# Designing a nanobody against a SUF system Fe-S cluster assembly regulator

The target is a SUF system Fe-S cluster assembly regulator from Gammaproteobacteria.

Target sequence: MLKISKLLDYGLLVVVTIAQNDSNPYSAAKIAEFTGLNIPTVRKLLNQLSLANIVTSKRGIEGGYTLVSDSRDITVLDIVKCVEKDVNLTECCDLQKKCSLGNCMVSGYWKVLNSQLLSLLSKTSIYDIVNNKDKS

Starting nanobody, the first reference, numbered sequentially: QVQLQESGGGLVQPGGSLRLSCAASGDVDSIYEFGWYRQSPGKQRELVATIFGKIPRIHVYSVKGRFTISRENAKNAWYLQMNSLKPEDTGVYYCHATDFYLDHSWGQGTQVTVSS

Folding the sequences together gives this model.
Amino acid sequence: MLKISKLLDYGLLVVVTIAQNDSNPYSAAKIAEFTGLNIPTVRKLLNQLSLANIVTSKRGIEGGYTLVSDSRDITVLDIVKCVEKDVNLTECCDLQKKCSLGNCMVSGYWKVLNSQLLSLLSKTSIYDIVNNKDKS
Amino acid sequence: QVQLQESGGGLVQPGGSLRLSCAASGDVDSIYEFGWYRQSPGKQRELVATIFGKIPRIHVYSVKGRFTISRENAKNAWYLQMNSLKPEDTGVYYCHATDFYLDHSWGQGTQVTVSS
């Protein structure tokens, strides 16, 4: 079964929280309080997001965090790249290694599926998440 | 299946500006990360700037504030605007793309020379 990592889930929660409070920026401590995440986890995520130019802080960590770009221009895929080292579904999608089976007959299919997943994640913006209703 | 072609390099005096262009063809919609690399004489190729999705990032501290990476969607083109050029910016500049299949594409490079 495919499963979203905890860091991706938490990274999205932090970014959405920042986006919802762009007129009244939250500190790391406030974000932790609002999200229910522990402060060390929030600080780690904020550092990763800042290094990726997704968020920025005013007056250091005690100020507030804001998005660097409009939330329409930040996608779920941007968060995946920021918090995950690797987006491959299987070993066969790993660009650094050949498939461990050598001549994996299904590797082409997994590569296509992986590309479709990345494309799908690239189409959902943080704005969409903040402003979409829960109805399907 | 993406092809990249650089242009806009040349000789420029210190303090001058150049805009490098990278035209993409083929399956351009599959590109999700685009970058500019450079290779100075006698040095290894280094990553200068990227756009991931719509998020630009400068990776070389000495060019921060002087170089800007951007995309023009209508032309399937990416740019590196280089201002306040210094002799240490001299090198061959390469555009690079990663698609959703995690395949890499490179341009052939364009020479930038900054000297008086």

All structures and outcomes here are computed predictions, not measurements.

## Mutant 1

Is the binder's predicted binding lower or higher after F52L, G53N and L102Q?

Higher, and this mutant becomes the reference. In CDR3, Leu102 lies against target Leu95, whereas Gln102 hydrogen-bonds to target Asn88 and touches Leu118. In CDR2, Phe52 covers target Leu77, Asp78 and Lys81; the smaller leucine keeps Lys81. Binder Asn53 only grazes the target. Binder Tyr32 gains a hydrogen bond to Lys81 as Glu33 loses its salt bridge there. The new polar contacts may help, but no change is tested alone.

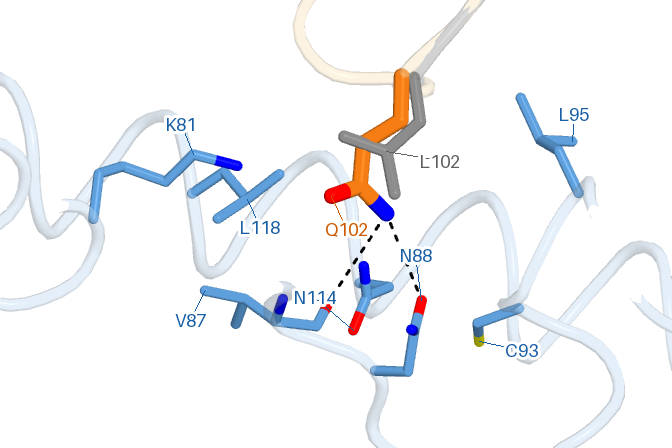
L102Q near target Asn88, Leu95 and Leu118, with the old side chain gray, the new one orange and target residues blue. Here and below, any dashes link polar atoms that lie close in one sampled model; the text goes by what most predictions agree on, which may be fewer bonds.

## Mutant 2

Could L52T and Y101L cost the binder some of its modelled grip?

Yes, the predicted grip loosens. Thr52 trades packing on target Lys81 for a hydrogen bond to Asp78. Leu101 keeps the tyrosine's contacts with target Lys111 and Ser115 but loses Val112. The new bond may not repay the lost packing.

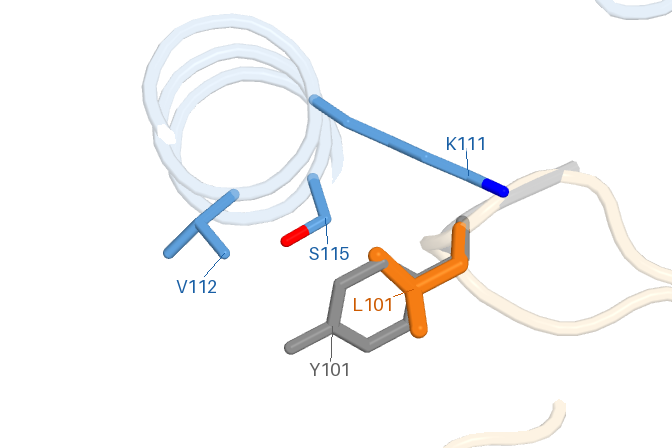
Y101L beside target Lys111, Val112 and Ser115.

## Mutant 3

True or false: F100L and Y101R weaken predicted binding.

False, it strengthens, and both changes join the reference. Of the four target residues under Phe100, leucine keeps Leu118 and Ser119, giving up Ser115 and Ser122. Arg101 retains only target Ser115. Meanwhile, binder Tyr32 leaves Lys81, hydrogen-bonds to target Thr75 and Asp78, and rests against Ser122. The smaller Leu100 may make room for this arrangement.

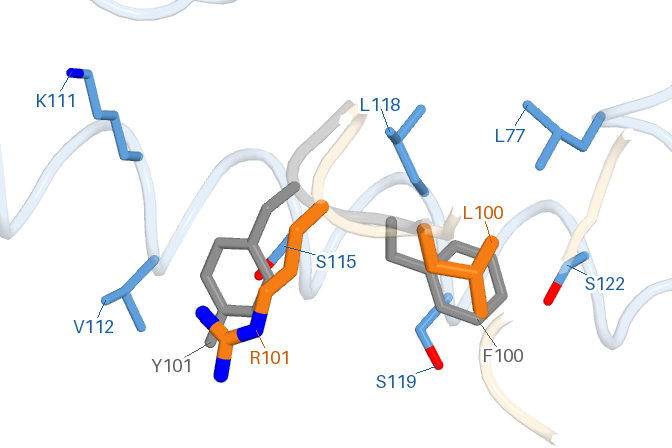
F100L and Y101R near target Ser115, Leu118, Ser119 and Ser122.

## Mutant 4

Suppose Y32D, P56I and L100Q were present. Would this be a poorer binder in the model?

Yes, a far poorer one, with no reliable placement. In CDR1, Asp32 would replace an aromatic ring with a negative charge near target Asp78. Gln100 would bring a polar group to target Leu118. Ile56 removes a rigid proline whose backbone bonds to target Asn53. Any of these could contribute.

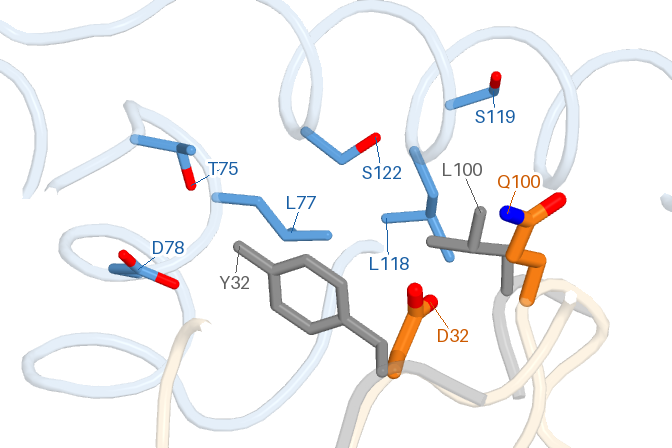
Y32D and L100Q laid onto the reference pose, near target Asp78 and Leu118.

## Mutant 5

Is predicted binding lower or higher after L52G, R57W and L100D?

Much lower, and the binder shifts. Gly52 loses leucine's packing on target Asp78 and Lys81. Trp57 lies against target Ala52 and Lys81, giving up arginine's bond to the Leu51 backbone. Asp100 merely brushes target Ser119 and Ser122. Removing both leucines plausibly costs too much nonpolar contact.

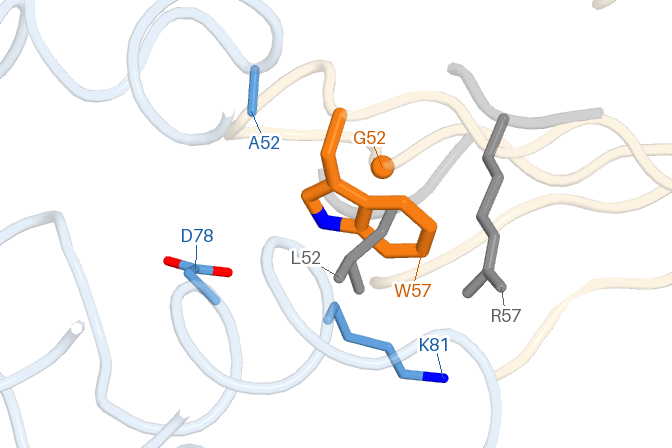
R57W and L52G near target Ala52, Asp78 and Lys81, with the old binder laid onto the new pose.

## Mutant 6

Could Y32W, L52P and D103I cost the binder some predicted grip?

Yes, the modelled grip loosens greatly, leaving its position uncertain. Trp32 lacks the hydroxyl that bonds to target Thr75 and Asp78, and Pro52 may distort CDR2. Asp103 only skims target Leu95, so its replacement has little contact to disrupt.

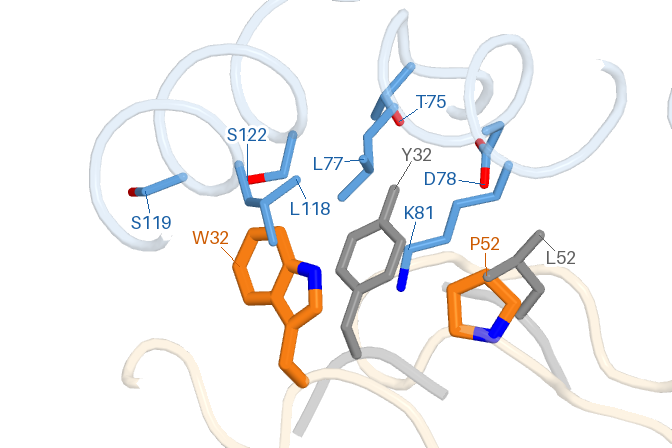
Y32W and L52P near target Thr75, Asp78 and Lys81.

## Mutant 7

True or false: Q102L and D103F make for a weaker binder in the prediction.

True, it is predicted to be weaker. Leu102 touches target Val87 and Leu118 but cannot keep glutamine's hydrogen bond to Asn88. Phe103 settles against target Leu95, and binder Glu33 regains its salt bridge to Lys81. These gains apparently fall short, suggesting that position 102 benefits from a polar tip.

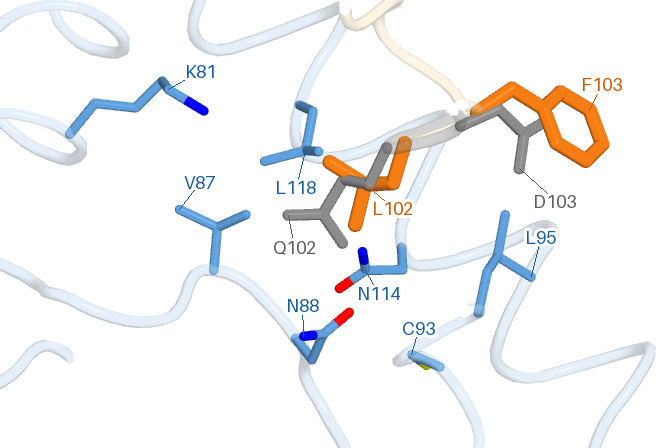
Q102L and D103F near target Val87, Asn88, Leu95 and Leu118.

## Mutant 8

Suppose Y32L and L100V were present. Would predicted binding be poorer?

Yes, far poorer, with no dependable pose. Leu32 cannot hydrogen-bond through its side chain to target Thr75 or Asp78, and the shorter Val100 may not reach target Leu118. Staying hydrophobic seems insufficient for this pair.

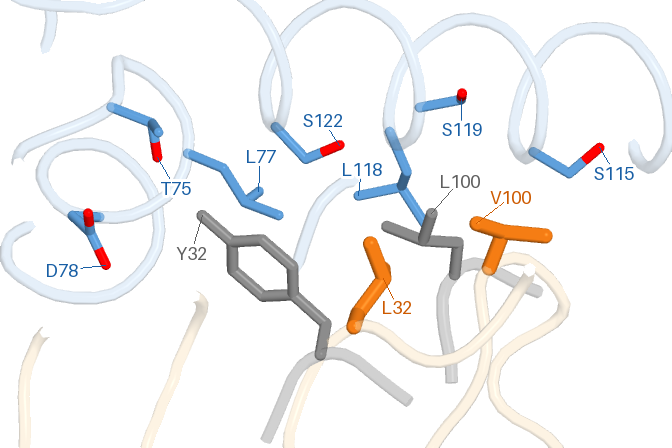
Y32L and L100V near target Thr75, Asp78 and Leu118.

## Mutant 9

Is modelled binding lower or higher after L52F and L100R?

Much lower, and the binder docks differently. Phe52 touches target Lys81 but no longer Asp78. Arg100 abandons target Leu118 and Ser119, making a backbone hydrogen bond with Ser122. Since the starting design already has Phe52, the long, charged arginine is the likelier cause.

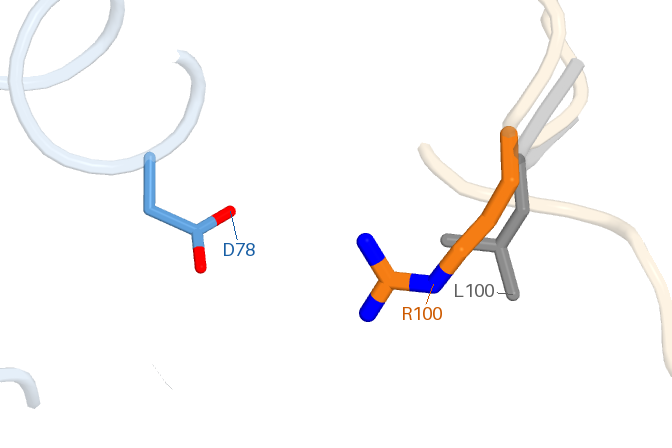
L100R near target Asp78, with the old binder laid onto the new pose.

## Mutant 10

Could Y32H and K54E cost the binder some of its expected grip?

Yes, the predicted grip loosens sharply, and no convincing pose emerges. Binder Lys54 forms a salt bridge with target Asp73, which glutamate would probably repel. His32 may be too short to reproduce tyrosine's hydrogen bonds.

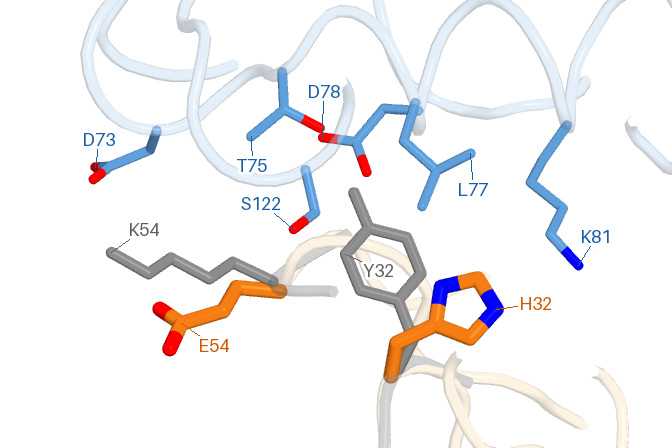
Y32H and K54E laid onto the reference pose, near target Asp73, Thr75 and Asp78.

## Mutant 11

True or false: Y32L, R57D and D103G weaken computed binding.

True, it becomes far weaker, and the model cannot place the binder reliably. Leu32 again removes the tyrosine hydroxyl. Asp57 would put a short, charged side chain where arginine lies along target Leu51. Gly103 gives up only a glancing contact, though it may loosen CDR3.

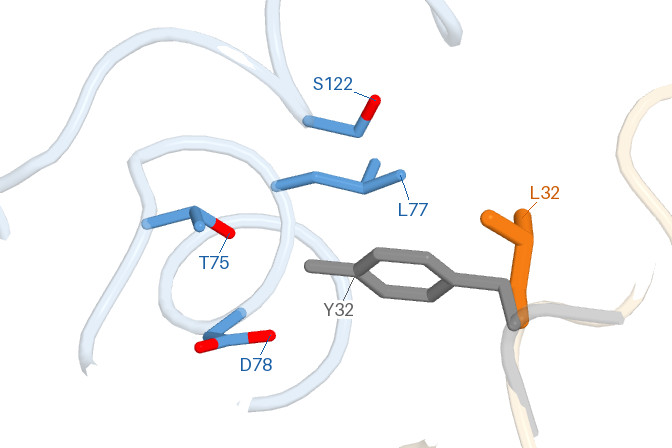
Y32L laid onto the reference pose, near target Thr75, Leu77, Asp78 and Ser122.

## Mutant 12

Suppose L52S and L100F were present. Would this be a poorer binder in the model?

Yes, a much poorer one. Ser52, like threonine earlier, swaps packing for a hydrogen bond to target Asp78. Phe100 spreads beyond target Leu118 and Ser119 onto Leu77 and Ser122, while binder Tyr32 returns to Lys81, losing Thr75, Asp78 and Ser122. This reverses the rearrangement in mutant 3, supporting the idea that the two rings compete for space.

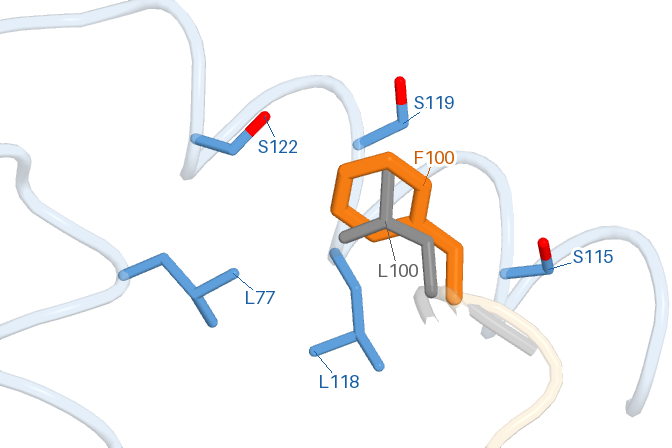
L100F near target Leu77, Leu118, Ser119 and Ser122.

## Mutant 13

Is predicted binding lower or higher after Y32H and L100I?

Much lower, with no trustworthy placement. Ile100 matches leucine's size but branches nearer the backbone, which may fit target Leu118 poorly. However, His32 also removes tyrosine's hydroxyl, so the two effects cannot be separated.

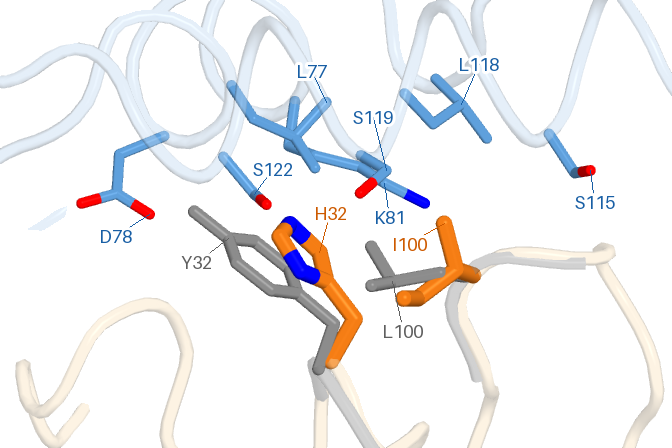
Y32H and L100I laid onto the reference pose, near target Leu77, Asp78 and Leu118.

## Mutant 14

Could L52K, R57Y and R101T cost the binder some modelled grip?

Yes, the predicted grip loosens greatly, and the pose is unresolved. Lys52 would bring a positive charge close to target Lys81. Tyr57 puts a bulky ring where arginine meets target Leu51, and Thr101 may fall short of target Ser115. Without a reliable structure, these explanations remain tentative.

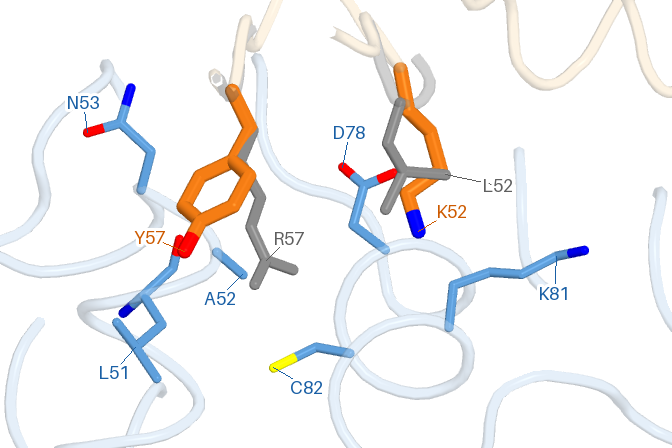
L52K and R57Y laid onto the reference pose, near target Leu51, Asp78 and Lys81.

## Mutant 15

True or false: S30N, R57L and T98I weaken predicted binding.

False, it strengthens, and all three are kept. Leu57 gives up arginine's backbone bond but nestles against target Leu51 and Ala52, a nonpolar patch that plausibly suits it. Position 30 makes no lasting contact before or after, and Ile98 newly grazes target Lys81. That lysine also gains a salt bridge from binder Glu33 and a hydrogen bond from Gln102. The credit belongs to the set.

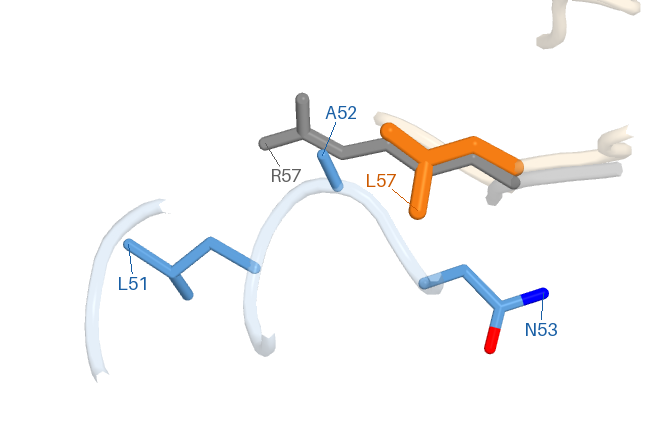
R57L beside target Leu51, Ala52 and Asn53.

## What the predictions favor

Mutant 15 is the best design overall, combining its changes with those of mutants 1 and 3. It is predicted to bind far better than the start, with moderate confidence in the interface.

Its sequence: QVQLQESGGGLVQPGGSLRLSCAASGDVDNIYEFGWYRQSPGKQRELVATILNKIPLIHVYSVKGRFTISRENAKNAWYLQMNSLKPEDTGVYYCHAIDLRQDHSWGQGTQVTVSS

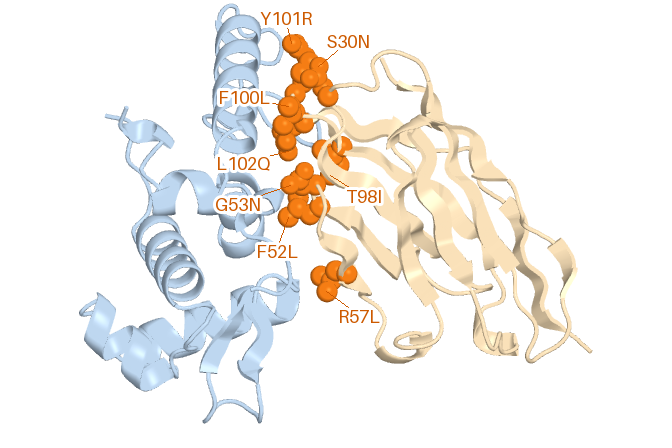
The whole final complex, with the target pale blue, the binder pale orange and side chains that differ from the start as orange spheres.

The predictions favor tyrosine at binder position 32, resting on target Leu77 and bonding to Thr75 and Asp78. They favor leucines at 52, against target Asp78 and Lys81; at 57, against Leu51 and Ala52; and at 100, against Leu118 and Ser119.

Polar partners complete the modelled interface. Binder Lys54 pairs with target Asp73, binder Asn53 bonds to Asp78 and the Asp73 backbone, and binder Glu33 and Gln102 engage Lys81. The backbone of binder Pro56 bonds to target Asn53.

The predictions discourage replacing Tyr32, putting tiny or polar residues at 52, placing charge or a large ring at 100, using aromatics or aspartate at 57, and reversing the charge at 54. Because every mutant combines changes, each preference remains an inference.